Client: The target is invasion associated locus B (IalB) protein from Alphaproteobacteria, possibly just one domain of it: MRHFTYTFTLLSALLLSWTAEAAGFEFLGPQGDWDVFADKKSNASVCYIASVPSKASHTDKRGDIYVLVTIRKSEGLKDVVSFHQGYPLDKSKDVQVTIGSANFKLFASGETAWTYETKDDQRLVKMMKAGATMNAVGISTRGTKTTDTYSLKGISAAYAAMRNACS

The starting design is an 81-residue minibinder: MTEIEKVEEELEEMMEEAIEEAKELEDEEDYEELEDELYERFYELVKGFSEPERGPLQVKFAVYMAPIIYYRRQKIKKKSQ

Co-folded model of the target and the binder:
């Protein structure tokens, strides 16, 4: 992982069989630059959509970098958005997420950033479905600033497929 | 059953128990302690596997952490008023 950009469409196709099947989730297909997953249990109860950055900084020093939107039916879980940074986040600093002119502050827990409130997830998903690209800026415990760009191409279709699988 | 499948099941069981615990917690410090414990336990579960083997398990852990954060936000939001 020493490149400025990932070839996400090809990468998604090459990684489908080993990552999706091994974790107890069924891969339901790509939708643009987003992948759709549902648990293998009859009547899927946990589903998510995922994407990797189209452009990421400091990739040679980071673990896996990705964004998830997660549904869990049994708790009535509404679209929980999480940003997985691949490094320990400075808990005193928010991760900043932007889509066009919309800005979101996310709190850090370990290597992951989460919205502060459920309504922020709802607003963030709404903006993701309306936008073209999304940027996430995080700060490590060592003070290193990272900037990642995600494609939002296909997320509306991915989201619909996720909701249908977990209905 | 393979070794990774056993860890996959153990991870799911661990996280389901933690989700039930999260429903009962009251304070931000309690949630932070549970989360820290889960990250440590996850690391111990998967440290013997290669990077390709750990990736799917890491995503599963992240997915199952979502309900815990959901409960944390509901409980902490109530107190921030």
């Amino acid at each position: 992982m020493r490149h400025f950009t990932y070839t996400f469409t090809l990468l998604s196709a090459l990684l489908l069989s080993w990552t999706a099947e091994a974790a107890g989730f069924e891969f339901l297909g790509p939708q643009g630059d987003w992948d759709v997953f549902a648990d293998k249990k009859s009547n899927a109860s946990v589903c998510y959509i995922a994407s990797v950055p189209s452009k990421a900084s400091h990739t040679d020093k980071r673990g896996d970098i990705y964004v998830l939107v997660t549904i869990r039916k049994s708790e009535g879980l509404k679209d929980v958005v999480s940003f997985h940074q691949g490094y320990p986040l400075d808990k005193s600093k928010d991760v900043q997420v932007t889509i066009g002119s919309a800005n979101f502050k996310l709190f850090a827990s370990g290597e992951t950033a989460w919205t502060y409130e459920t309504k922020d997830d709802q607003r963030l998903v709404k903006m993701m479905k309306a936008g073209a690209t999304m940027n996430a800026v995080g700060i490590s415990t060592r003070g290193t600033k990272t900037t990642d760009t995600y494609s939002l191409k296909g997320i509306s279709a991915a989201y619909a497929a996720m909701r249908n699988a977990c209905s | 059953m393979t070794e990774i499948e056993k860890v996959e099941e153990e991870l799911e069981e661990m996280m389901e128990e933690a989700i039930e615990e999260a429903k009962e917690l009251e304070d931000e410090e309690d949630y932070e302690e549970l989360e820290d414990e889960l990250y440590e336990r996850f690391y111990e579960l998967v440290k013997g596997f290669s990077e390709p083997e750990r990736g799917p398990l890491q995503v599963k852990f992240a997915v199952y952490m979502a309900p815990i954060i959901y409960y944390r936000r509901q409980k902490i939001k109530k107190k921030s008023q």

Where do they meet?

Consultant: All structures and binding changes here are computed, not measured. The binder's helix 3 lies across target strands bearing Y48, Y66, T70, L77, V80, F107 and W114. At the edges, helix 1 reaches target A23, K41 and R72, while helix 2 meets target S109 and G110.

Client: The first step swaps P67A in helix 3, where the proline rests against target R72 and L77. What happens?

Consultant: It comes out ahead in the prediction and becomes the running best, the base for further swaps. Alanine only grazes those residues, while binder Y64 gains contact with target F25. Proline lacks a backbone NH for helical hydrogen bonding, so alanine probably suits the helix better.

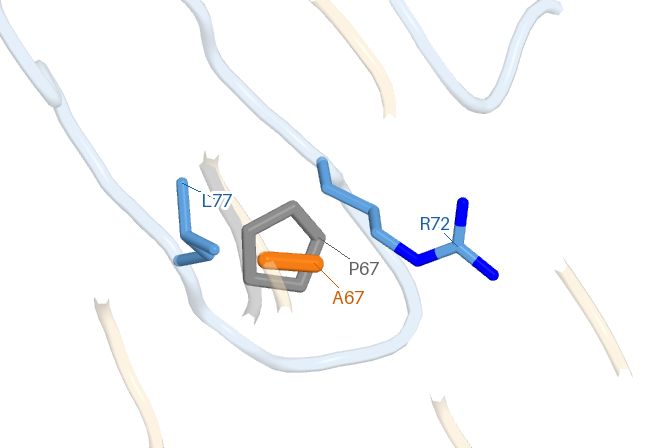
P67A beside target R72 and L77, with the old side chain gray, the new one orange and target residues blue. Throughout, dashed lines are the polar contacts of just the one model drawn; the text goes by what most predictions agree on, which may be fewer bonds.

Client: What about E12Q, E20D and Q74I? E12 forms a salt bridge with target K41, E20 lies near the like-charged target E75, and Q74 brushes target T118.

Consultant: That trio is predicted to bind far more weakly. Q12 hardly reaches K41, D20 has no stable contact, and I74 still brushes T118. Losing the charge pair may contribute, but the swaps cannot be separated.

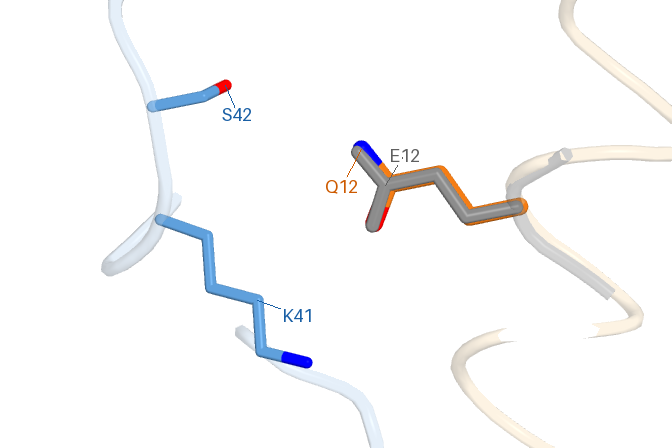
E12Q with target K41 and S42.

Client: And P56V, early in helix 3, where the proline leans on target A22?

Consultant: It comes out behind in the prediction. Valine moves to target A23, the binder shifts, and its E16 loses a salt bridge to target R72. Proline often suits a helix's opening turn and may help seat this version.

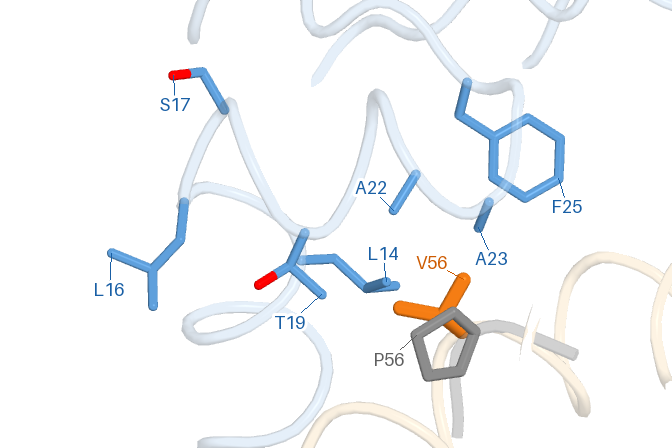
P56V near target T19, A22, A23 and F25.

Client: Suppose we combine P56A, A66R and A67R? P56 touches target A22, A66 nestles against target T70, V80 and W114, and A67 grazes target R72 and L77.

Consultant: Binding is predicted to be far weaker. No reliable placement emerges, so the new contacts are unknown. Two long, charged side chains plausibly crowd this close-fitting face and repel target R72.

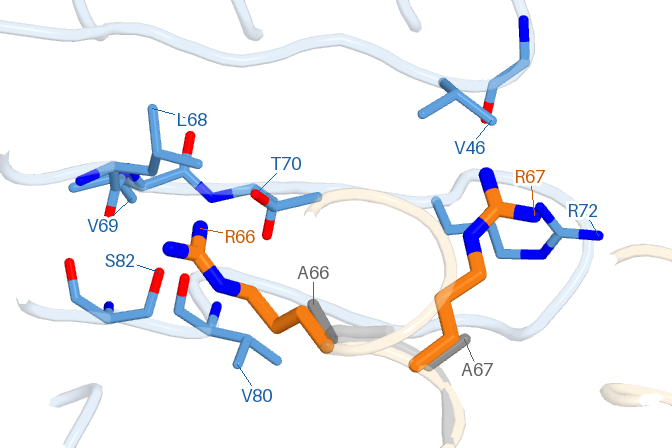
A66R and A67R laid onto the earlier design's pose, near target T70, R72 and V80.

Client: How about E20T, Y39F and Y70L? E20 neighbors target E75, Y39 in helix 2 skims target T112, and Y70 in helix 3 covers target L77 and V80.

Consultant: The prediction puts them behind. T20 makes no lasting contact, F39 lies against target S109 and G110, and L70 touches target E75 and L77 but leaves V80. Helix 1 also loses both salt bridges, so no single cause stands out.

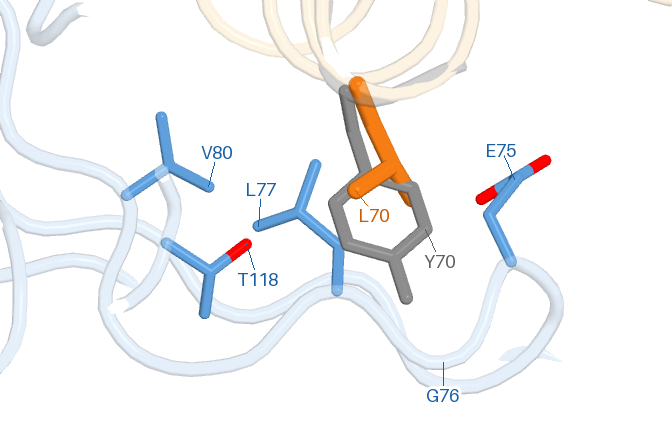
Y70L among target E75, L77 and V80.

Client: What does V59E do? This helix 3 valine sits against target W18, Y48 and Y66.

Consultant: The variant is predicted to bind much more weakly. Glutamate hydrogen-bonds to Y48 and still touches Y66, but leaves W18. That bond probably cannot repay the cost of stripping water from a charge among aromatic rings.

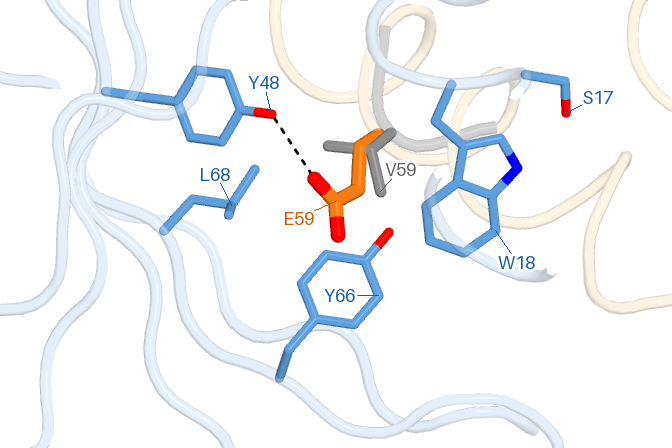
V59E among target W18, Y48, Y66 and L68.

Client: Take E16K, Y70F and Q81N. E16 pairs with target R72, Y70 covers target L77 and V80, and terminal Q81 makes a backbone hydrogen bond with target D94.

Consultant: Together they come out behind in the prediction. The binder shifts, K16 finds no partner, F70 keeps only L77, and N81 skims target K105. Putting a positive charge where R72 had an acidic partner is one plausible cost.

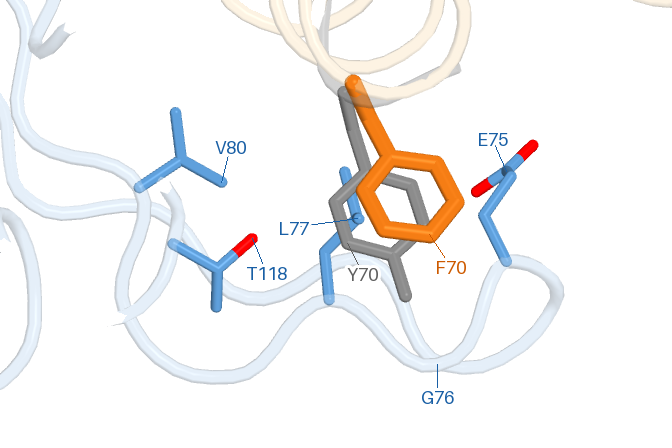
Y70F near target L77 and V80.

Client: And P56T, Y70A and Y71L? P56 meets target A22, Y70 meets target L77 and V80, and Y71 hydrogen-bonds to target E75.

Consultant: Weaker binding is predicted, with a shifted pose. T56 touches target T19, A70 retains only L77, and L71, lacking a hydroxyl, lets go of E75. Every replacement for Y70 has lost V80, hinting that tyrosine fits best, though none is tested alone.

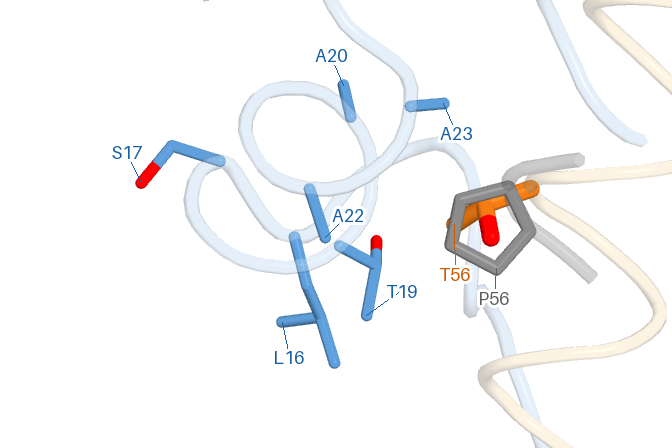
P56T near target T19, A22 and A23.

Client: Then G55T, A62V and I76R, all in helix 3? G55 and I76 have no consistent contacts, while A62 lightly touches target Y66, L68, H84 and W114.

Consultant: This set is predicted to bind more tightly and joins P67A in the running best. T55 hydrogen-bonds to target D64, V62 presses against target L68 and W114, and R76 bonds to the backbone of target Y116. Valine seems to fill spare hydrophobic space while the others add polar anchors, but the credit belongs to the group.

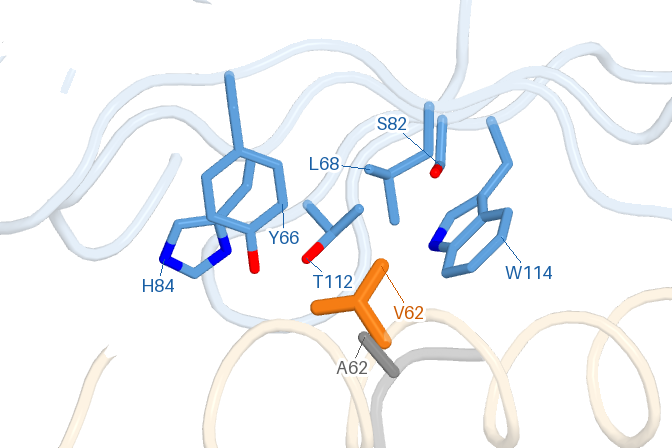
A62V among target Y66, L68, H84 and W114.

Client: What of Q58N? That helix 3 glutamine lies against target H84 and hydrogen-bonds to it.

Consultant: Predicted binding is about level, so the running best stays. Asparagine keeps a bond to H84 and adds bonds to target Y66. Apparently either amide serves here.

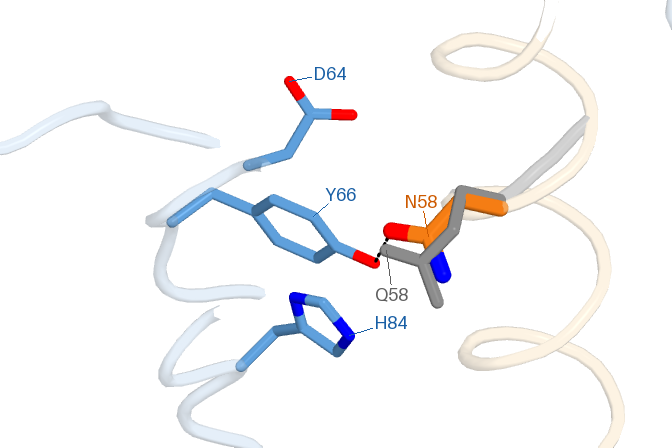
Q58N with target D64, Y66 and H84.

Client: Consider E35K, Y39F and A66R. E35 hydrogen-bonds to target S109, Y39 now bonds to target T112 beside G110 and E111, and A66 faces target T70, V80 and W114.

Consultant: They come out far behind in the prediction, and the binder docks differently. K35 has no regular partner, F39 moves to target F25 and F27, and R66 forms a salt bridge with target D35. Arginine may not fit the original seat, though the other swaps also remove hydrogen-bonding contacts.

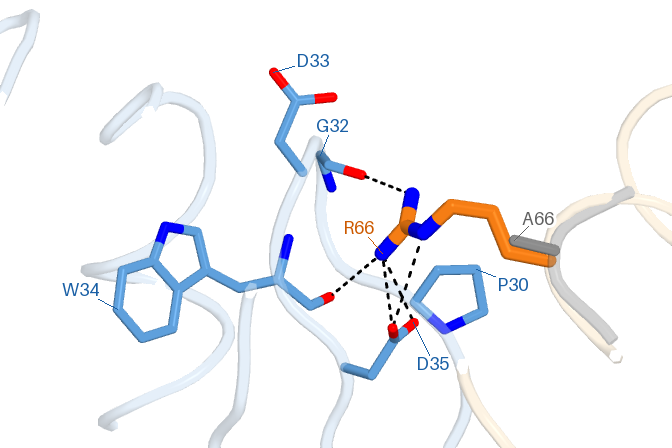
A66R near target G32, D33 and D35, with the old binder laid onto the new pose.

Client: How do E10K, P56V and Q58N fare? E10 in helix 1 is clear of the target, P56 touches target A22, and Q58 bonds to target H84.

Consultant: Predicted binding hardly changes, and nothing is kept. K10 stays clear, V56 meets target T19, and N58 bonds to target Y66 and H84. The earlier cost of P56V evidently depends on the surrounding sequence.

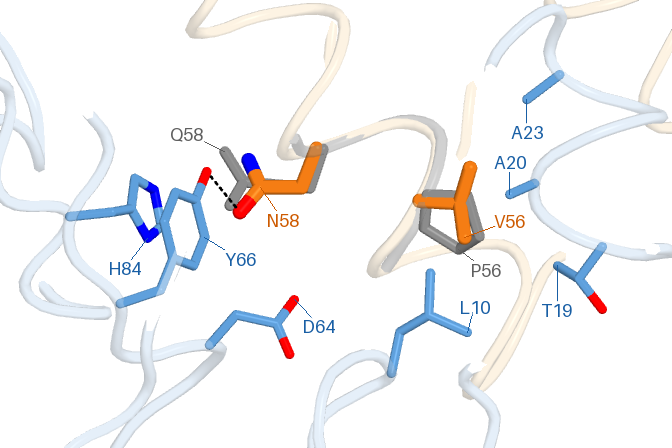
Q58N and P56V near target T19, A23, Y66 and H84.

Client: And I4F, at a helix 1 position with no firm target contact?

Consultant: The prediction is essentially a tie, leaving the running best in place. The ring reaches target A22, but binder P56 and K60 lose their packing on target A22 and A23. One contact seems to be traded for others.

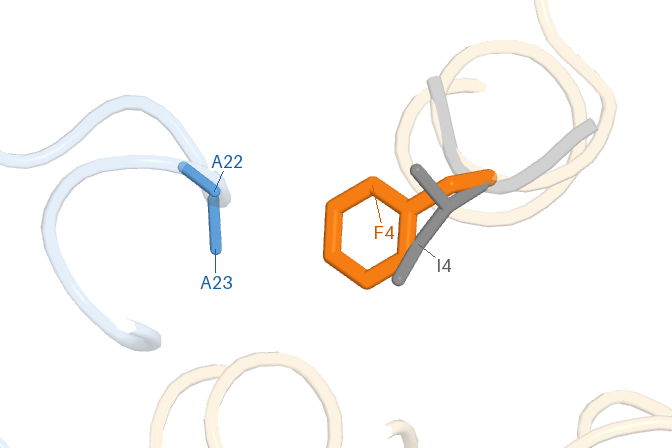
I4F beside target A22 and A23.

Client: What about E51L, V63T and R72K in helix 3? E51 has no settled contact, V63 touches target Y48, and the binder's R72 rests on target F107.

Consultant: They come out neither ahead nor behind in the prediction and are dropped. L51 grazes target D64, T63 touches target V46, Y48 and T70, and K72 stays on F107. Threonine keeps valine's branched shape and lysine keeps a long positive side chain, which may explain the tolerance.

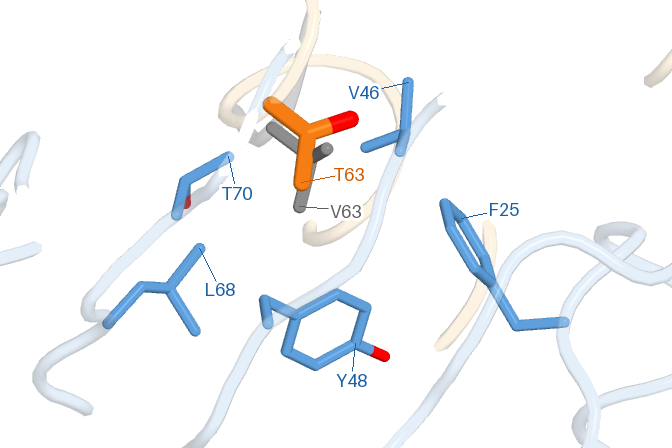
V63T among target V46, Y48 and T70.

Client: Suppose P56T, Q58S and Y64S? P56 meets target A22, Q58 bonds to target H84, and Y64 now only skims target F25, K41 and R72.

Consultant: Predicted binding is much the same, so the running best stands. T56 touches target T19 and A23, S58 bonds to target Y66 instead of H84, and S64 brushes target R72. These positions appear adaptable in this background.

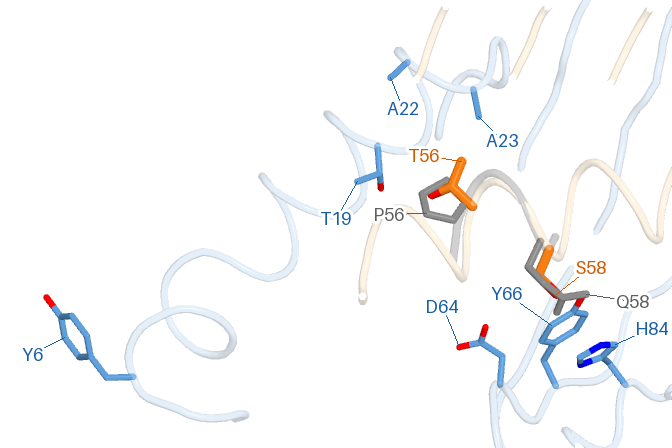
Q58S and P56T near target T19, A23, Y66 and H84.

Client: And E35G, A66I and I69W? E35 bonds to target S109, A66 faces target T70, V80 and W114, and I69 lies on target F107 and W114.

Consultant: This variant is predicted to bind more weakly. G35 scarcely touches S109, I66 adds target R72, and W69 adds S109, yet helix 1 loses both salt bridges. The extra bulk may disturb the fit, and glycine may loosen helix 2.

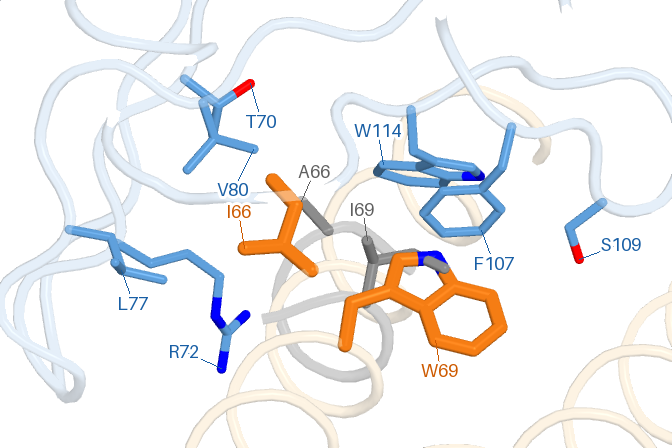
A66I and I69W near target T70, V80, F107 and W114.

Client: Which design is best overall?

Consultant: The one carrying G55T, A62V, P67A and I76R. It has a confidently modelled interface and comes out far ahead of the start in the prediction: MTEIEKVEEELEEMMEEAIEEAKELEDEEDYEELEDELYERFYELVKGFSEPERTPLQVKFVVYMAAIIYYRRQKRKKKSQ

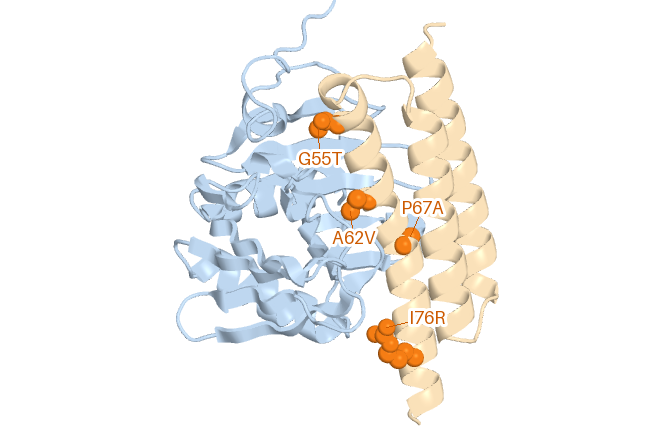
The whole final complex, with the target pale blue, the binder pale orange and side chains that differ from the start as orange spheres.

Client: So what does this target want from a binder?

Consultant: The predictions favor an unbroken helix 3, with alanine rather than proline at 67. Compact hydrophobic side chains at binder 59, 62, 66 and 69 meet target Y48, L68, V80, F107 and W114, while tyrosines at 70 and 71 reach target L77 and E75.

Around that core, the favored design sets polar binder residues against matching target groups: T55 with D64, R73 with D121, R76 with the Y116 backbone, E12 with K41, and E35 with S109. Binder positions 4 and 58 tolerate some change.

The clearest thing to avoid is glutamate at 59. Bulk at 66 and replacing Y70 also look unfavorable, though that evidence comes only from combined swaps. Extra contacts alone do not ensure tighter predicted binding.